The target is a carrier domain-containing protein from Actinomycetes, and the sequence here may represent just one domain. Its binding site combines helices and loops, with exposed hydrophobic side chains beside charged ones.

Target sequence: MSLEREITEHIVSTYLPGTPADELEPTLDLFDSGVVSSLQLLELIEWLRSRYAIPVDDLALSPRSFRSVAAIREFVGNAQELSYARVDGE

Starting nanobody (VHH): EVQLVESGGGLVQPGRSLTLSCAASGFTFEDSIMGWYRQAPGKQRELVAAIRNDVALYADSVKGRFTISRDNAKNSIYLQMNSLRPEDTALYYCARPRLTGTEITIVWGQGTQVTVSS

All structures and outcomes here are model predictions rather than experimental measurements. Numbering runs sequentially along each chain, without an antibody scheme, and residues belong to the binder unless marked as the target's. The starting nanobody is the current lead until a mutant outranks it, and each mutant is built on and compared with the current lead.

## Mutant 1

What do E103V and I104Y do in CDR3?

Prediction: They diminish binding. Ile104 originally rests against target Pro63 and Phe66, while Glu103 only grazes that proline. Tyrosine may be too bulky here, but the mutant has no reliable pose to show it.

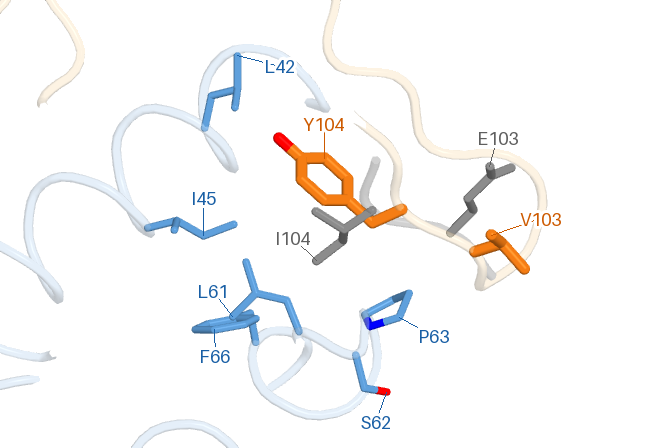
I104Y and E103V are overlaid on the earlier pose, with old side chains gray, new ones orange and target residues, including Pro63 and Phe66, blue. Dashes in these pictures mark polar contacts in a single prediction; only those that persist from model to model count as bonds in the text.

## Mutant 2

How about one mutation in each CDR: I33F, V55I and I104T?

Prediction: The set is computed to be unfavorable. In the current lead, Ile33 and Val55 both cover target Leu39. The new pose is uncertain, though threonine would offer target Pro63 and Phe66 less hydrophobic surface.

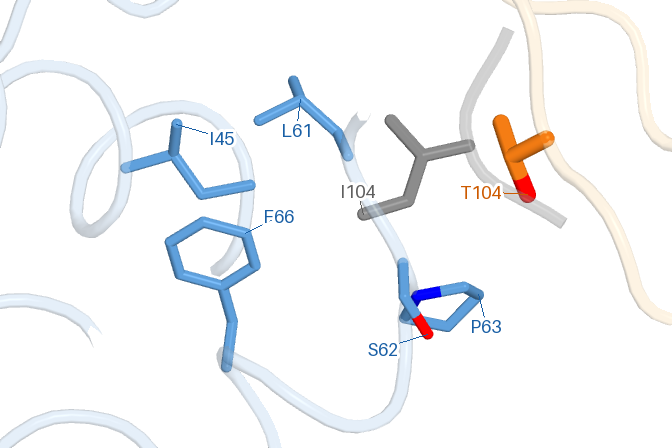
I104T is overlaid on the earlier pose near target Pro63 and Phe66.

## Mutant 3

What happens with two aromatics, A50Y in CDR2 and I104F in CDR3?

Prediction: Binding is expected to diminish. Ala50 lies just within reach of target Leu39 and Leu42. Either ring could crowd the interface, but the mutant cannot be placed confidently.

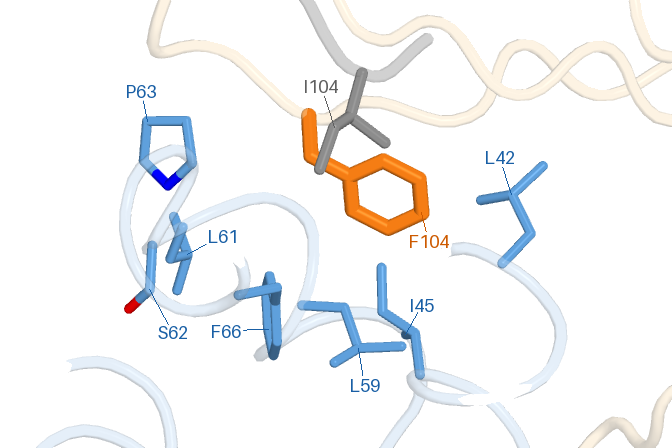
I104F is shown with target Leu42, Ile45, Pro63 and Phe66.

## Mutant 4

Suppose CDR3 takes P97L, L99H, T102P and I104L together?

Prediction: This is unfavorable. Pro97 and Leu99 originally meet target Leu42, a nonpolar neighbor that histidine may suit poorly. Without a dependable pose, the cause stays open.

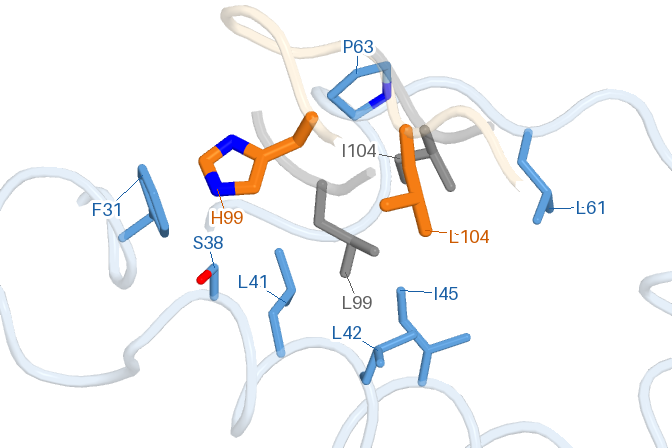
I104L and L99H are laid onto the earlier pose beside target Leu41, Leu42 and Pro63.

## Mutant 5

What follows from S32A in CDR1, with P97L and E103G in CDR3?

Prediction: Computed binding is essentially unchanged, so the current lead stays. Position 32 makes no steady contact either way, and Leu97 meets target Leu42 as proline does. Gly103 and Thr102 gain backbone hydrogen bonds to target Arg64, while Ile104 loses target Phe66, so gains and losses may cancel.

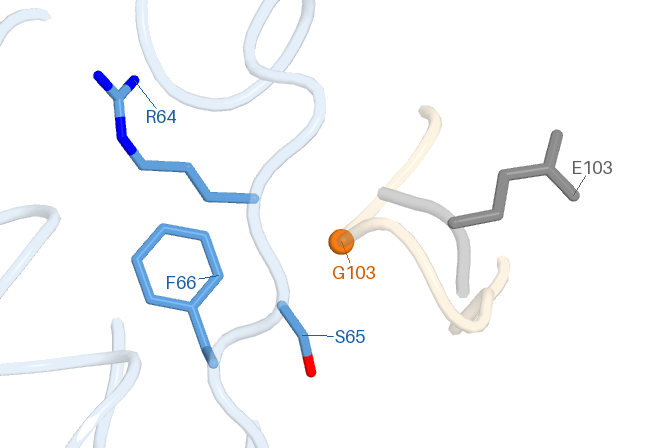
E103G appears near target Arg64, Ser65 and Phe66, with the old binder laid onto the new pose.

## Mutant 6

How do A50S, R52Y and L57R in CDR2 fare alongside L99F in CDR3?

Prediction: They are computed to be unfavorable. Leu57 originally lies against target Leu39 and Glu43. Arginine might pair with the glutamate at the cost of hydrophobic packing, but no trustworthy pose emerges.

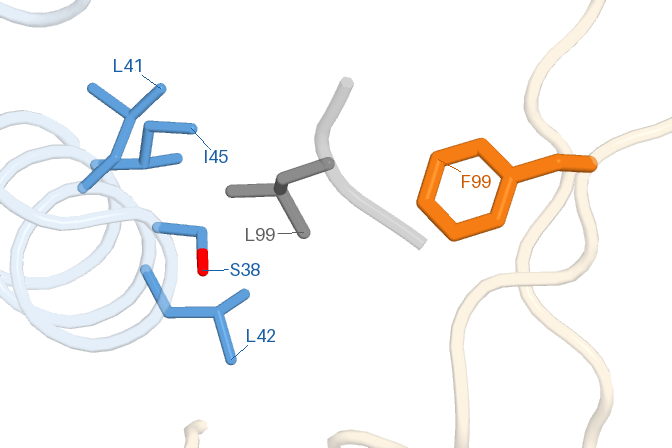
L99F is overlaid on the earlier pose near target Ser38, Leu41 and Leu42.

## Mutant 7

What if two side chains shrink, through A50G and I104T?

Prediction: Modelled binding diminishes. The mutations remove nonpolar carbon near target Leu42 and Pro63, respectively. Looser packing is plausible, although the new contacts are unresolved.

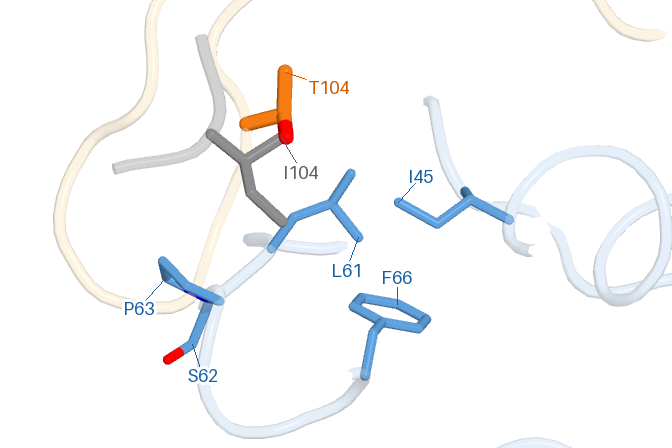
I104T is laid onto the earlier pose beside target Leu61, Pro63 and Phe66.

## Mutant 8

Where do L57Y in CDR2 and P97D in CDR3 take the design?

Prediction: The pair is unfavorable. Aspartate would put a charge where Pro97 meets target Leu42, and burying an unpaired charge is costly. With the pose uncertain, this remains an inference.

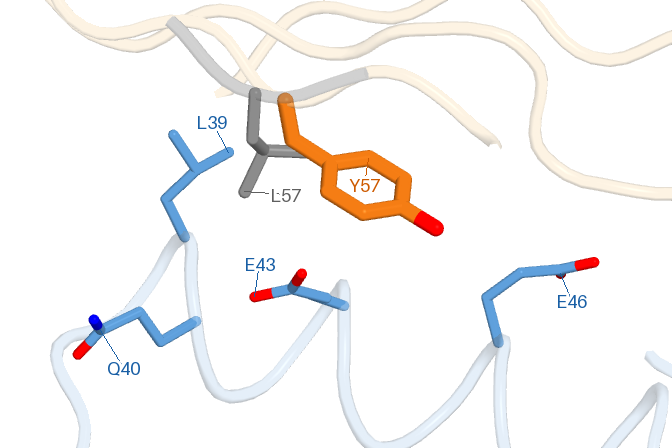
L57Y is shown with target Leu39 and Glu43.

## Mutant 9

What comes of pairing I33V in CDR1 with P97L in CDR3?

Prediction: The pair is predicted to boost binding greatly, and this mutant becomes the current lead. Val33 keeps target Ser38 and Leu39 and adds Leu42, while Leu97 extends from target Leu42 to Ser38 and Leu41. Leu99 also reaches target Phe31. Fuller hydrophobic coverage probably helps, though neither mutation is tested alone.

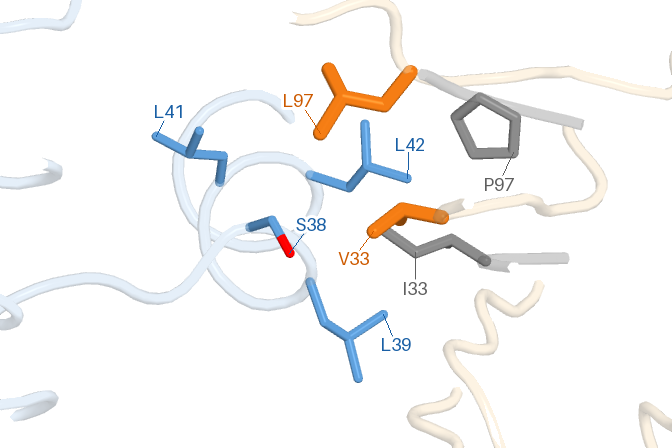
I33V and P97L appear with target Ser38, Leu39, Leu41 and Leu42.

## Mutant 10

What about R52E in CDR2, plus L97P, G101E and T105S in CDR3?

Prediction: The combination is computed to be favorable and is carried forward. Glu52 settles against target Leu39, which arginine only brushes, and framework Gln44 gains a hydrogen bond to the backbone of target Ile54. However, Val33 loses its packing, Pro97 keeps only target Leu42, and position 101 loses a hydrogen bond to target Arg67. These contacts do not clearly explain the gain.

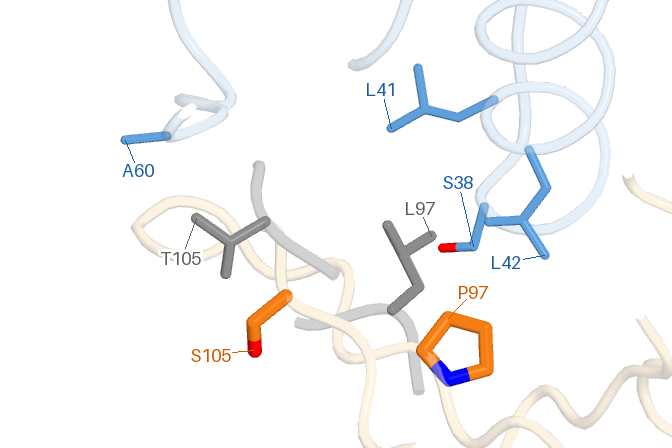
L97P and T105S are shown with target Ser38, Leu41, Leu42 and Ala60.

## Mutant 11

How does the current lead respond to L57Y, E103K and I104Y?

Prediction: Its computed binding diminishes sharply. Tyr57 keeps target Glu43 but loses Leu39. Tyr104 lies against target Ile45 and Ala60, abandoning isoleucine's contacts with target Leu61, Ser62, Pro63 and Phe66. The rings seem to fit these surfaces poorly.

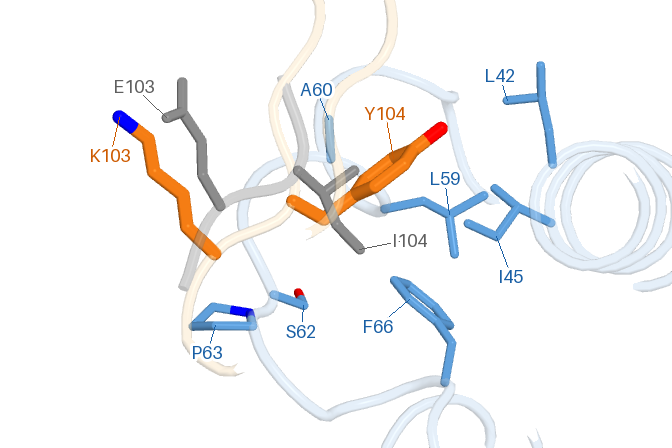
I104Y and E103K appear with target Ile45, Ala60 and Pro63.

## Mutant 12

What results from E52G in CDR2 with P97S, L99Q and I104P in CDR3?

Prediction: The result is strongly unfavorable. The original residues cover target Leu39, Leu42 and Pro63, among others. Smaller or more polar replacements probably strip away that packing, and no convincing pose remains.

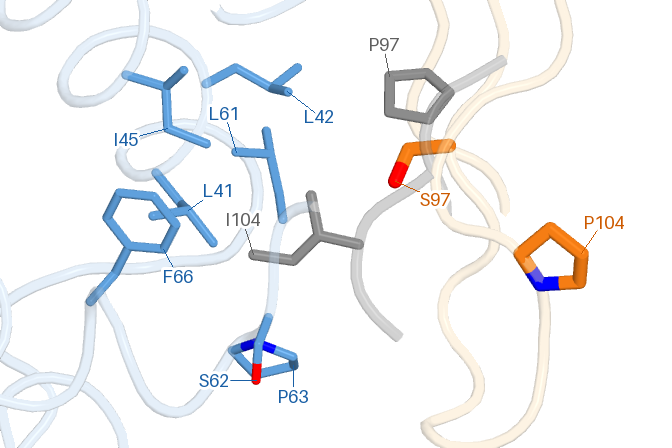
I104P and P97S are overlaid on the earlier pose near target Leu42, Pro63 and Phe66.

## Mutant 13

And A50I and L57M in CDR2, with T102F and E103W in CDR3?

Prediction: They greatly diminish modelled binding. Ala50 only skims target Leu39 and Leu42, as Thr102 and Glu103 do target Pro63. Light contact need not mean spare room, though crowding is only a guess without a reliable pose.

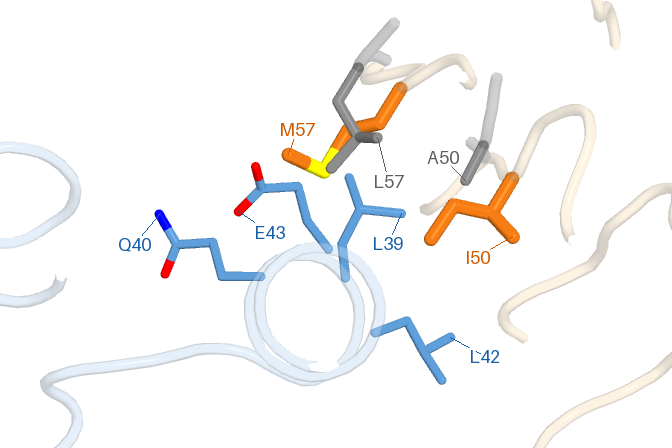
L57M and A50I are shown with target Leu39, Leu42 and Glu43.

## Mutant 14

What is the effect of V33I in CDR1, with L99I and S105T in CDR3?

Prediction: Together they boost predicted binding, making this the current lead. Ile33 sits against target Ser38 and Leu39, whereas valine makes only glancing contacts. Ile99 keeps target Ser38 and Leu42 and adds Leu41, while position 105 still has no steady partner. Elsewhere, framework Glu46 gains a salt bridge to target Arg49, and the Thr102 backbone hydrogen-bonds to target Ser62. A closer aliphatic fit may contribute.

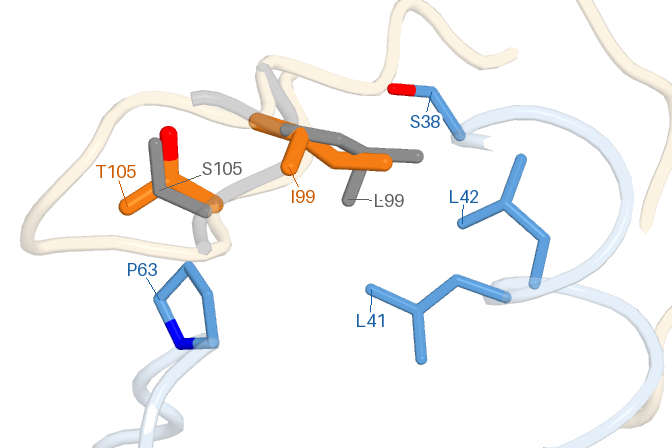
L99I and S105T appear with target Ser38, Leu41, Leu42 and Pro63.

## Mutant 15

How do T102G and I104Y play out in CDR3?

Prediction: They are computed to be highly unfavorable. Gly102 loses the hydrogen bond to target Ser62. Tyr104 shifts to target Leu42, Ile45 and Leu59, giving up isoleucine's packing and its backbone hydrogen bond with target Leu61. The new contacts apparently cannot replace that hold on the target loop.

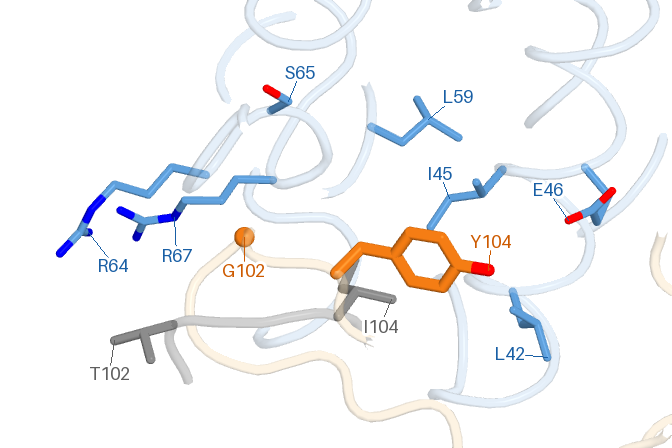
I104Y and T102G are shown with target Leu42, Ile45, Leu59 and Arg64.

## Mutant 16

What if I33S, E52R, P97L and E103R alter all three CDRs?

Prediction: Binding is expected to diminish steeply. Serine would lack Ile33's hydrophobic surface against target Leu39, and two charge reversals could also matter. The mutant's placement is too uncertain to tell.

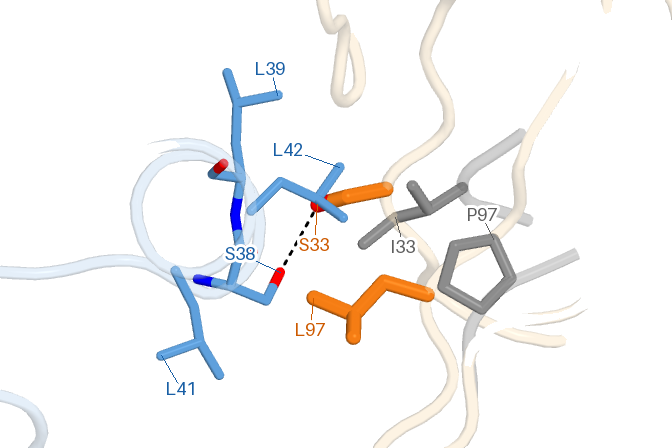
I33S and P97L appear with target Ser38, Leu39, Leu41 and Leu42.

## Mutant 17

What do E101G, E103L and I104F bring to CDR3?

Prediction: They are strongly unfavorable. Positions 101 and 103 remain peripheral. Phe104 moves toward target Leu42, Ile45, Leu59 and Ala60 and loses the backbone bond with target Leu61. This echoes tyrosine, suggesting that the ring matters more than the hydroxyl.

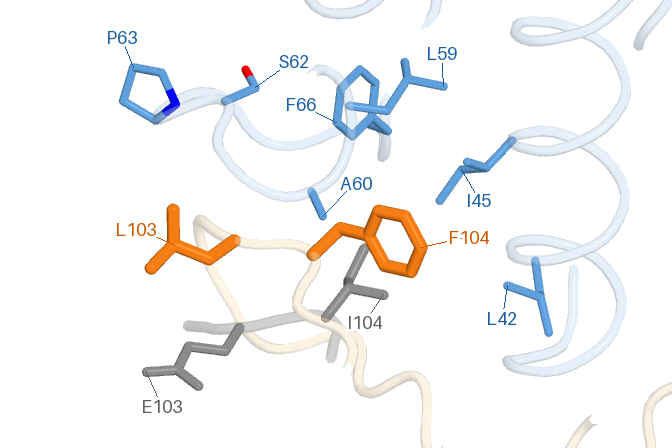
I104F and E103L are shown with target Leu42, Ile45, Leu59 and Ala60.

## Mutant 18

How does L57Y combine with T102I and I104W?

Prediction: Computed binding is greatly diminished. Tyr57 loses target Leu39. Trp104 still reaches target Leu61 and Pro63, but the backbone hydrogen bonds from positions 102 and 104 both disappear, perhaps because the added bulk displaces CDR3.

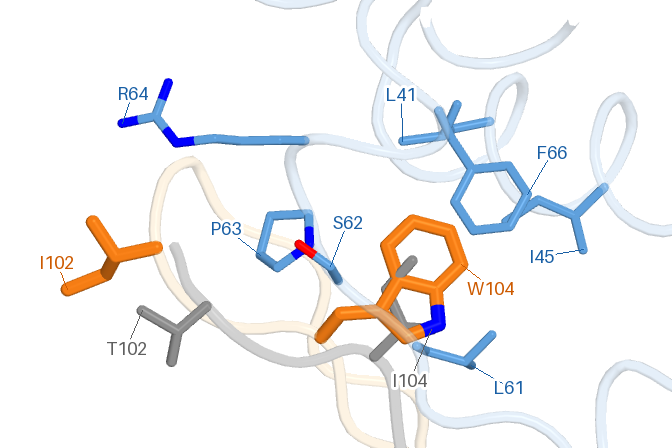
I104W and T102I appear with target Leu41, Ile45, Leu61 and Pro63.

## What the predictions favor

Mutant 14 ranks best overall, far above the start, from which it differs by R52E, L99I and G101E.

Its sequence: EVQLVESGGGLVQPGRSLTLSCAASGFTFEDSIMGWYRQAPGKQRELVAAIENDVALYADSVKGRFTISRDNAKNSIYLQMNSLRPEDTALYYCARPRITETEITIVWGQGTQVTVSS

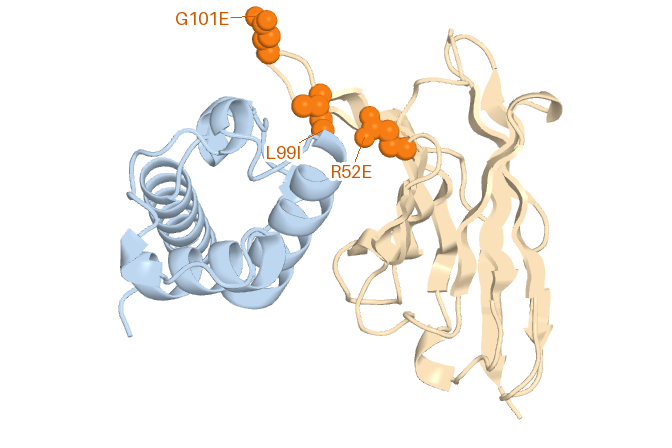
The whole final complex shows the target in pale blue and the binder in pale orange, with side chains that differ from the start as orange spheres.

The predictions favor compact nonpolar side chains over target Leu39, Leu41 and Leu42: Ile33, Val55, Leu57, Pro97 and Ile99, with Glu52 alongside. Valine at 33 and leucine at 97 also suit some combinations. Ile104 fits against target Pro63 and Phe66, while its backbone and that of Thr102 bond to target Leu61 and Ser62. In the framework, Leu47 adds packing, Gln44 and Glu46 offer polar partners to target Arg49, and Arg45 pairs with target Asp57.

The predictions argue against replacing Ile104, especially with an aromatic, against changing Ala50 or Leu57, and against polar residues at 33, 97 or 99. Every mutant carrying such a mutation ranks lower, although always with other mutations present, so these are patterns rather than isolated effects.